Engineer: A phenylalanine on the target, a MoaD/ThiS family protein, sits where the binding loops of our nanobody meet.

The target sequence is MTVEVRVTANIQKLVGGKHSVQGEGSTVRELLDDLDSRYHGFKDLLVTDGQLHRFVNIYLNDEDIRFLDRLDTPLKSGDTLSILPALAGGQRWVGSRW

The starting binder, numbered sequentially like the target rather than by an antibody scheme, is EVQLLESGGGLVQPGGSLRLSCAASGFTSIVSIESWVRQAPGKGPEWVSAIVWIWDITDYADSVKGRFTISRDNSKNTLYLQMNSLRAEDTAVYYCAKEDFYGGRSTLYRGQGTLVTVSS

This is the structural model for those sequences.
């Protein structure tokens, strides 16, 4: 499945300054693996230990994948993913990591 | 191995200002969260601020918002905390922290801390 992936901010520097790139995969996980194979460090932006980072939101056609099947969410050709920053820190992080 | 070294702490009067620095050395992932955490005597750790450079985002605890500014100098690989309008309750050891994301893993580094004392 070919999917448009929209990116913003300094993340665009990883993809040659583009506002969007095309990726291939039948799930979000496979799509991110495809992009990581072509853009070094891309998956590290988004995933640690198989889970989506707390400082990132991914929307599939304007719907937050956390309310779908997360990284196992199925994709269709013509779908659009938007990768957006979320609030990064907070006292919850201190309680779990510090 | 990443090492973090804080500096800039000291004694200031209420209403004063300080700038803390945190110099990072060693391997550095392009994807990281850099944070300031403080711990007052006899208290638990309190998150103060974070910056995620690759996303161009910063965030602050409500207790410091409008008074503290987090920033970094990429050329020096150094994190800063500008602290203005200091209050007695800001007295704490301030730690910098860096959570690097590389190879599908994260590693948390933290410095030794720098003491800030706000007293008349």
């Amino acid at each position: 499945m070919t999917v448009e992936v929209r990116v913003t901010a300094n993340i665009q520097k990883l993809v040659g300054g583009k506002h969007s790139v095309q990726g291939e995969g039948s799930t979000v996980r496979e799509l991110l693996d495809d992009l990581d194979s072509r853009y070094h460090g891309f998956k590290d932006l988004l995933v640690t230990d198989g889970q989506l980072h707390r400082f990132v939101n991914i929307y599939l056609n304007d719907e937050d994948i956390r309310f779908l099947d997360r990284l196992d969410t199925p994709l269709k050709s013509g779908d659009t993913l938007s990768i957006l920053p979320a609030l990064a820190g907070g006292q919850r992080w201190v309680g779990s990591r510090w | 191995e990443v090492q973090l070294l804080e500096s800039g702490g000291g004694l200031v009067q209420p209403g004063g200002s300080l700038r803390l620095s945190c110099a990072a050395s060693g391997f550095t992932s392009i994807v990281s969260i850099e944070s300031w955490v403080r711990q007052a005597p006899g208290k638990g750790p309190e998150w103060v601020s974070a910056i995620v450079w690759i996303w161009d985002i910063t965030d602050y605890a409500d207790s410091v918002k409008g008074r503290f500014t987090i920033s970094r100098d990429n050329s020096k690989n150094t994190l800063y905390l500008q602290m203005n309008s200091l209050r007695a309750e800001d007295t704490a050891v301030y730690y910098c922290a860096k959570e690097d994301f590389y190879g599908g893993r994260s590693t948390l580094y933290r410095g030794q801390g720098t003491l800030v004392t706000v007293s008349s």

Analyst: That is target Phe55. Nearby, the binder's CDR2 meets target Asn10 and Ile11, while its framework covers target Val94 and Trp98. Every structure and binding outcome here is a prediction, not a measurement.

Engineer: With the start as our reference, is the F101M variant a poorer binder?

Analyst: No, it is predicted to be about equivalent, so the reference stays. In CDR3, methionine lies against target His53 and Phe55 just as phenylalanine does, suggesting that the aromatic ring is dispensable.

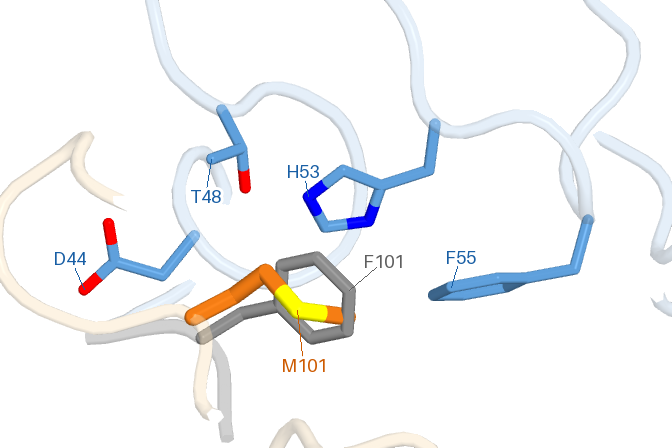
F101M beside target Asp44, Thr48, His53 and Phe55, with the old side chain gray, the new one orange and target residues blue. Each close-up shows one of several predicted models, with close polar atoms joined by dashes; the text counts only contacts that most of the models share.

Engineer: Which better describes F101I, stronger or weaker than the reference?

Analyst: Neither; predicted binding is about the same, and the edit is left behind. Isoleucine keeps target His53 and exchanges Phe55 for Asp44, apparently an even trade.

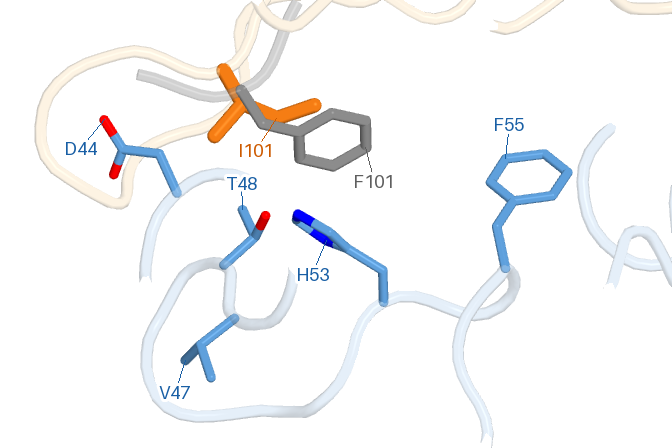
F101I beside target Asp44, His53 and Phe55.

Engineer: Would I54Y with D59Q tighten or loosen the grip?

Analyst: Likely neither, by prediction, so the reference holds. In CDR2, binder Tyr54 keeps target Leu45 but loses Asn10 and a backbone hydrogen bond with Ile11. Binder Gln59 gains hydrogen bonds to the target backbone at Ala86, Ala88 and Gly89. Losses and gains may cancel, but this round cannot separate them.

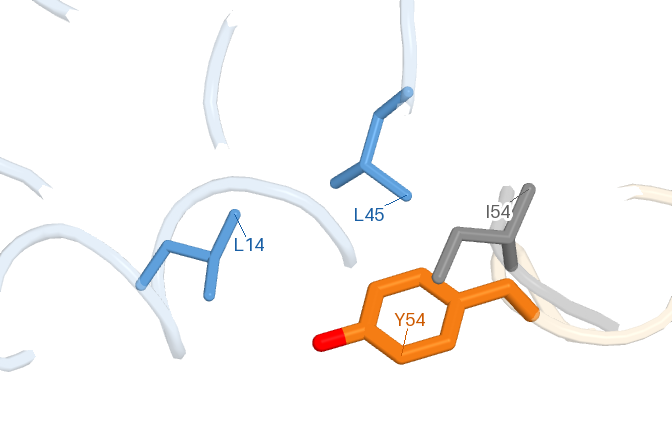
I54Y beside target Leu14 and Leu45, with the old binder laid onto the new pose.

Engineer: Is the D59E variant a poorer binder?

Analyst: No, it is modelled as roughly equivalent and is not kept. The longer acid rests against target Leu87, which aspartate only grazes, to no evident benefit.

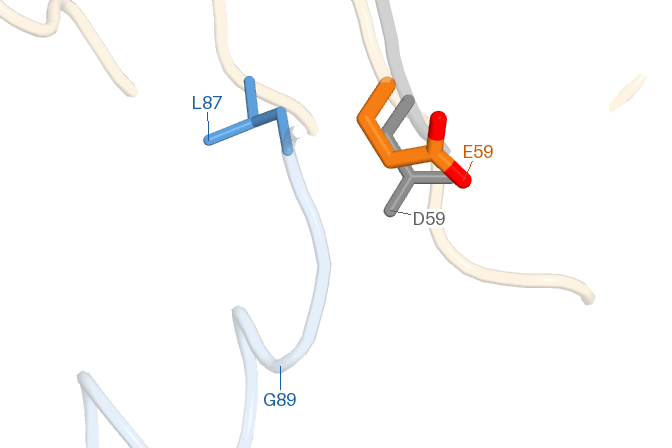
D59E beside target Leu87 and Gly89.

Engineer: Is L108D stronger or weaker than the reference?

Analyst: Stronger, by prediction, and it becomes the reference. In CDR3, leucine lies against target Trp93 and Arg97. Aspartate leaves the tryptophan and forms a salt bridge with the arginine, so opposite charges plausibly explain the gain. Binder Ile33, Ala50 and Val52 also take over contact with target Trp93 from binder Ser35.

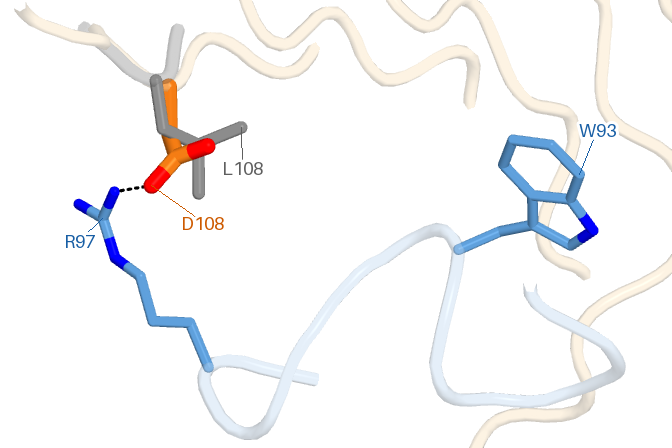
L108D beside target Trp93 and Arg97.

Engineer: Would F101D tighten or loosen the grip?

Analyst: Loosen it greatly, in the model. Aspartate forms a salt bridge with target Arg54, but leaves Thr48, His53 and Phe55, and the pose shifts. A charge pair seems unable to replace that packing.

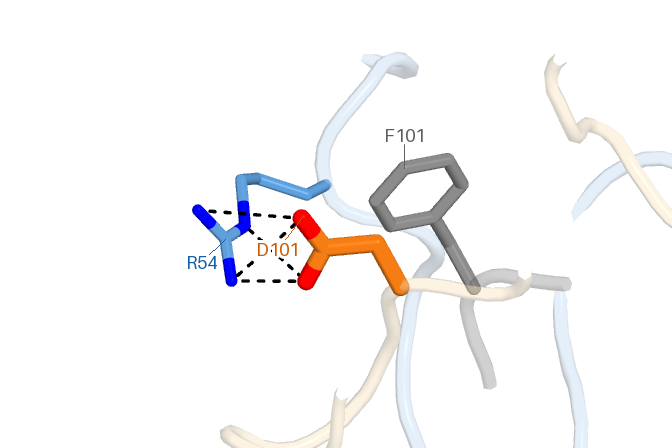
F101D beside target Arg54, with the old binder laid onto the new pose.

Engineer: Is the R105Y variant a poorer binder?

Analyst: Yes, it is predicted to be poorer. This CDR3 arginine only skims target Thr48 and Asp49, and tyrosine skims Thr48. Those contacts explain little, though the binder's CDR1 also loses contact with target Leu14, Asp44 and Trp93.

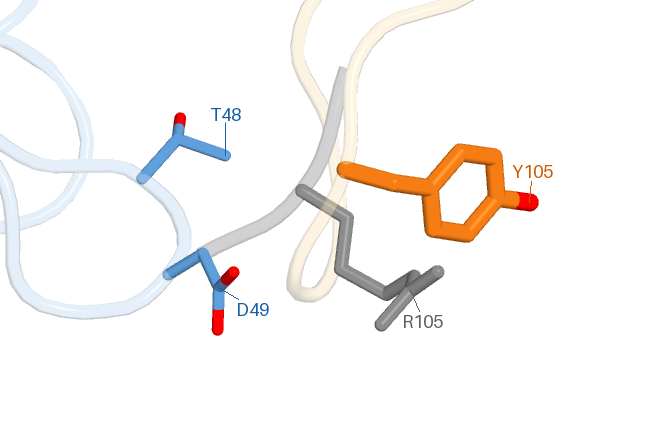
R105Y beside target Thr48 and Asp49.

Engineer: Which describes V31H, stronger or weaker?

Analyst: Far weaker, by prediction. In CDR1, valine fits against target Asp44, Leu45 and Phe55. The larger, more polar histidine may not fit there, but no reliable bound arrangement emerges to check that.

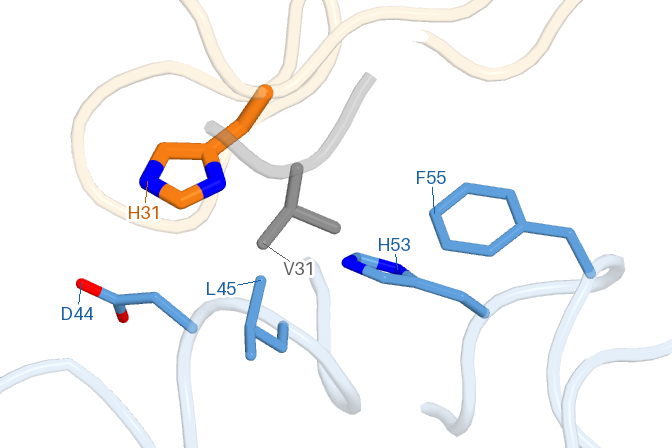
V31H beside target Asp44, Leu45, His53 and Phe55.

Engineer: Would W53A tighten or loosen the grip?

Analyst: It is expected to loosen it. Binder Trp53 in CDR2 hydrogen-bonds through its backbone to target Asn10, whereas alanine makes no lasting contact. The large side chain may help position that backbone.

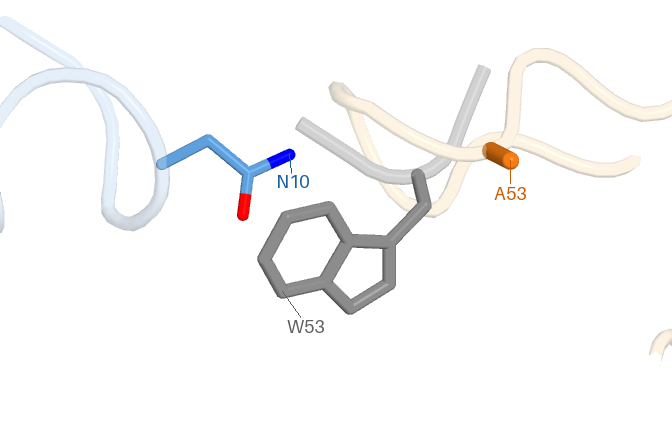
W53A beside target Asn10.

Engineer: Is the F101N variant a poorer binder?

Analyst: Yes, far poorer in the prediction. Phenylalanine covers target Thr48, His53 and Phe55, while the asparagine variant cannot be placed with confidence. Like aspartate, asparagine may offer too little nonpolar surface for this patch.

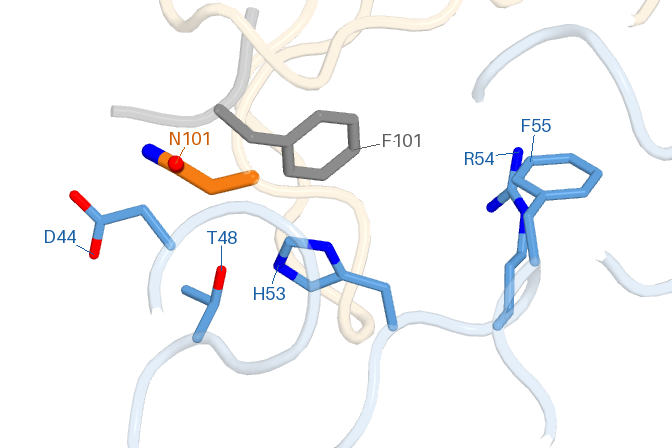
F101N beside target Thr48, His53 and Phe55.

Engineer: Does Y102F make a stronger binder or a weaker one?

Analyst: A much weaker one, as computed. This CDR3 tyrosine just brushes target Asp44, and without its hydroxyl the ring has no stable contact. Some CDR1 packing also disappears, but the local change does not explain so large a drop.

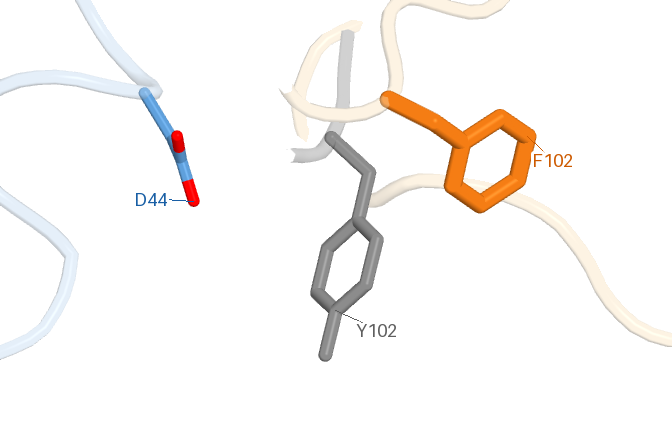
Y102F beside target Asp44.

Engineer: Would W55M with R105K tighten or loosen the grip?

Analyst: Tighten it, by prediction, and both join L108D in the reference. In CDR2, binder Met55 keeps the tryptophan's contacts with target Ile11, Phe55, Val56 and Pro85, gives up Leu45, Leu46 and Ile83, and adds Leu84. A flexible chain may suit this hydrophobic pocket. Binder Lys105 hardly reaches target Thr48, but neither edit can be credited alone. Elsewhere, binder Ile54 gains a backbone hydrogen bond with target Asn10, and binder Asp108 loses its salt bridge.

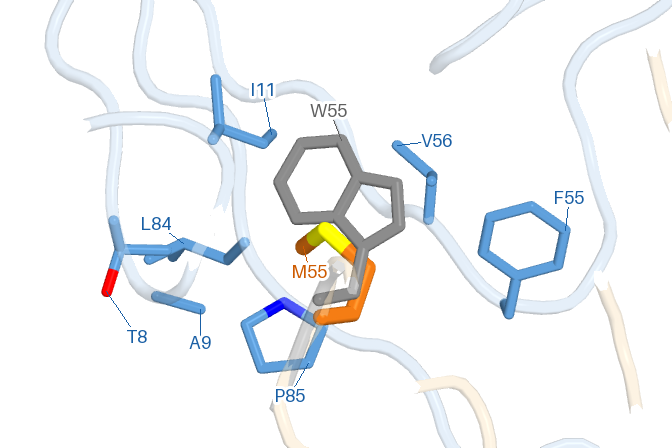
W55M beside target Ile11, Phe55, Val56, Leu84 and Pro85.

Engineer: Is V52F stronger or weaker than this reference?

Analyst: Far weaker, in the model. This CDR2 valine touches target Phe55 and Trp93; phenylalanine keeps Trp93 but swaps Phe55 for Leu45. Binder Trp53 loses its hydrogen bond to target Asn10, suggesting that the extra bulk displaces the loop.

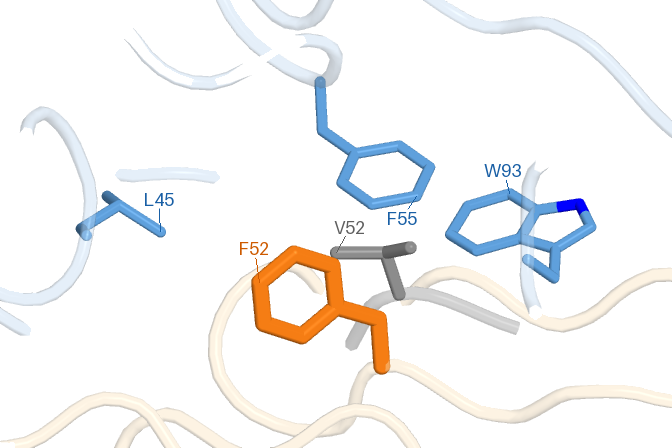
V52F beside target Leu45, Phe55 and Trp93.

Engineer: Is the variant with W53Y and D59Y a poorer binder?

Analyst: Yes, it is predicted to be poorer. Binder Tyr53 keeps target Asn10 and hydrogen-bonds to Lys13. Binder Tyr59 trades aspartate's hydrogen bond to target Trp93 for one to the Ala86 backbone. Binder Trp47 and Ile57 also lose that tryptophan, which may be the cost, though neither edit is isolated.

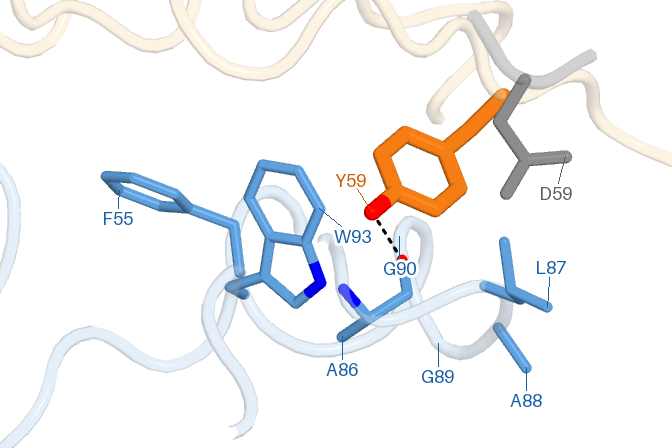
D59Y beside target Ala86, Ala88, Gly90 and Trp93.

Engineer: Which describes F101T, stronger or weaker?

Analyst: Stronger, as modelled, and it is carried into the reference. Threonine keeps target His53, gives up Phe55, touches Asp44 and hydrogen-bonds to Thr48. Its methyl group may preserve packing that aspartate and asparagine cannot, while its hydroxyl adds a bond that methionine and isoleucine lack, although those were tried on earlier references.

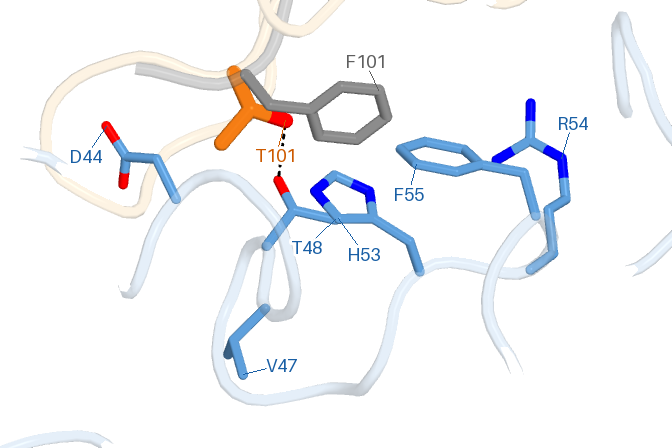
F101T beside target Asp44, Thr48, His53 and Phe55.

Engineer: Would D56G with T101F tighten or loosen the grip?

Analyst: Loosen it sharply, by prediction. In CDR2, binder Asp56 touches target Ala9 and hydrogen-bonds to Asn10, while glycine merely grazes Ala9. Restoring binder Phe101 removes the bond to target Thr48. That reversal probably contributes, so glycine's share is uncertain.

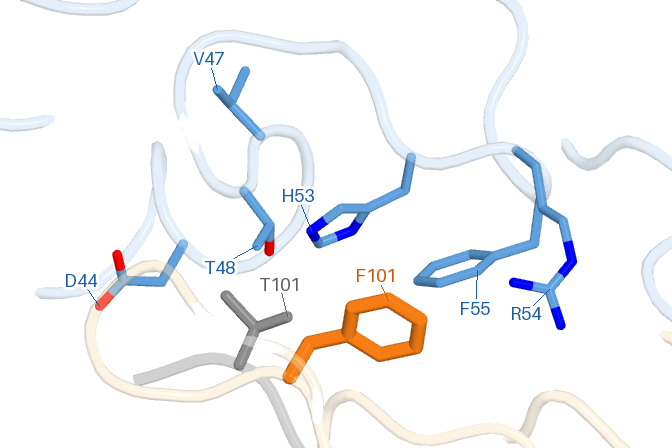
T101F beside target Asp44, Thr48, His53 and Phe55.

Engineer: Is the I33V variant a poorer binder?

Analyst: Yes, much poorer, as computed. In CDR1, isoleucine spans target Arg54, Phe55 and Trp93. Valine, a carbon shorter, reaches only Phe55, so that extra length seems important.

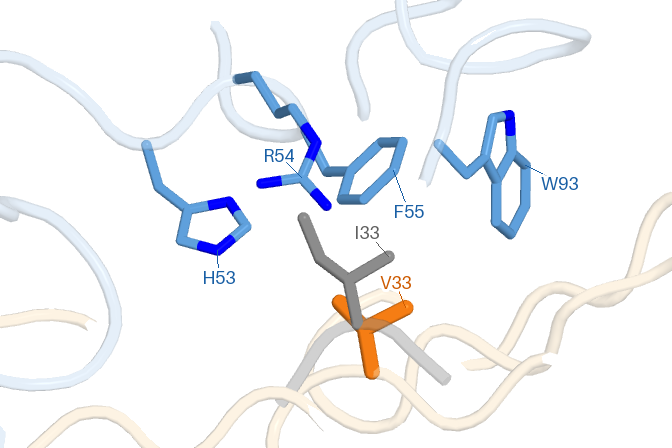
I33V beside target Arg54, Phe55 and Trp93.

Engineer: Does M55F make the binder stronger or weaker?

Analyst: Far weaker, in the prediction. The new ring keeps target Ile11 and Phe55 but exchanges Leu84 and Pro85 for Asn10 and Leu45, and binder Trp53 loses its hold on target Asn10. A rigid ring may follow this pocket less well than methionine.

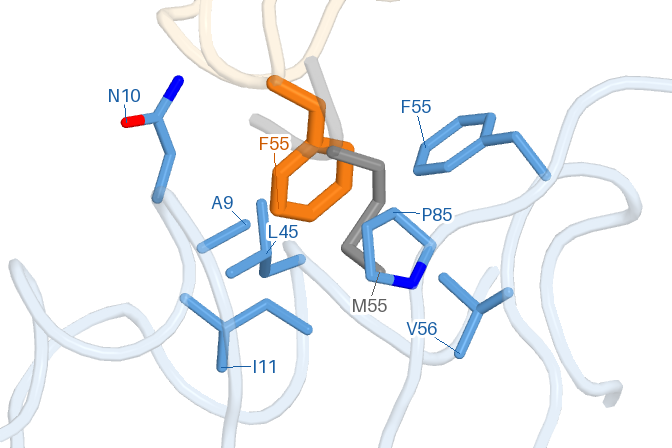
M55F beside target Asn10, Ile11, Leu45, Phe55 and Pro85.

Engineer: Would I57F tighten or loosen the grip?

Analyst: It is expected to loosen it greatly. This CDR2 isoleucine nestles against target Pro85, Leu87 and Trp93. Phenylalanine yields no trustworthy complex, so crowding is only a possible explanation.

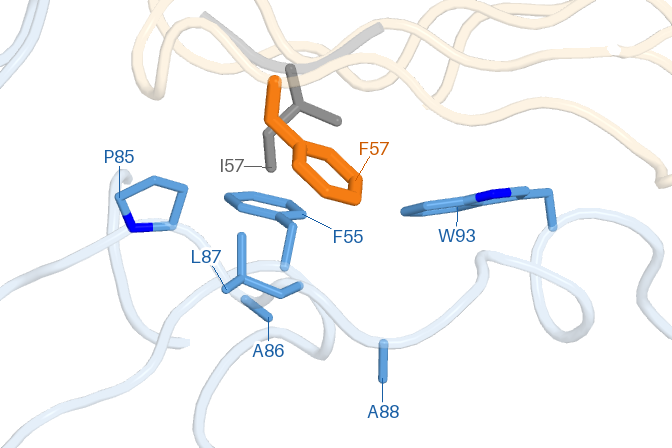
I57F beside target Pro85, Leu87 and Trp93.

Engineer: Which design comes out best overall?

Analyst: The one carrying W55M, F101T, R105K and L108D. It is predicted to bind far better than the start, and its modelled interface is confident, with the salt bridge from binder Asp108 to target Arg97 back in place.

Its sequence is EVQLLESGGGLVQPGGSLRLSCAASGFTSIVSIESWVRQAPGKGPEWVSAIVWIMDITDYADSVKGRFTISRDNSKNTLYLQMNSLRAEDTAVYYCAKEDTYGGKSTDYRGQGTLVTVSS

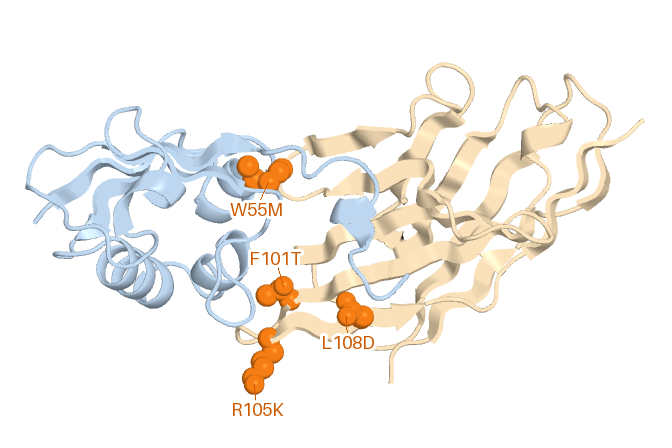
The whole final complex, with the target pale blue, the binder pale orange and the side chains of W55M, F101T, R105K and L108D as orange spheres.

Engineer: So what does this target want from a binder?

Analyst: The predictions favor closely sized aliphatic side chains around target Phe55 and Trp93, supplied by binder Ile33, Val52 and Ile57, with binder Val31 against target Leu45 and flexible Met55 in the pocket by target Ile11 and Pro85. The framework covers target Trp98.

Around that core, they favor specific polar partners: binder Asp56 and the backbone of Trp53 and Ile54 for target Asn10, a threonine at binder position 101 for target Thr48, and the binder acids Glu99 and Asp108 for the target's Arg54 and Arg97 patch.

They disfavor phenylalanine at binder positions 52, 55 and 57, histidine at 31, tyrosine at 105, and aspartate or asparagine at 101. They also warn against trimming binder Ile33, Trp53 or Tyr102, even where the side chain seems to touch very little.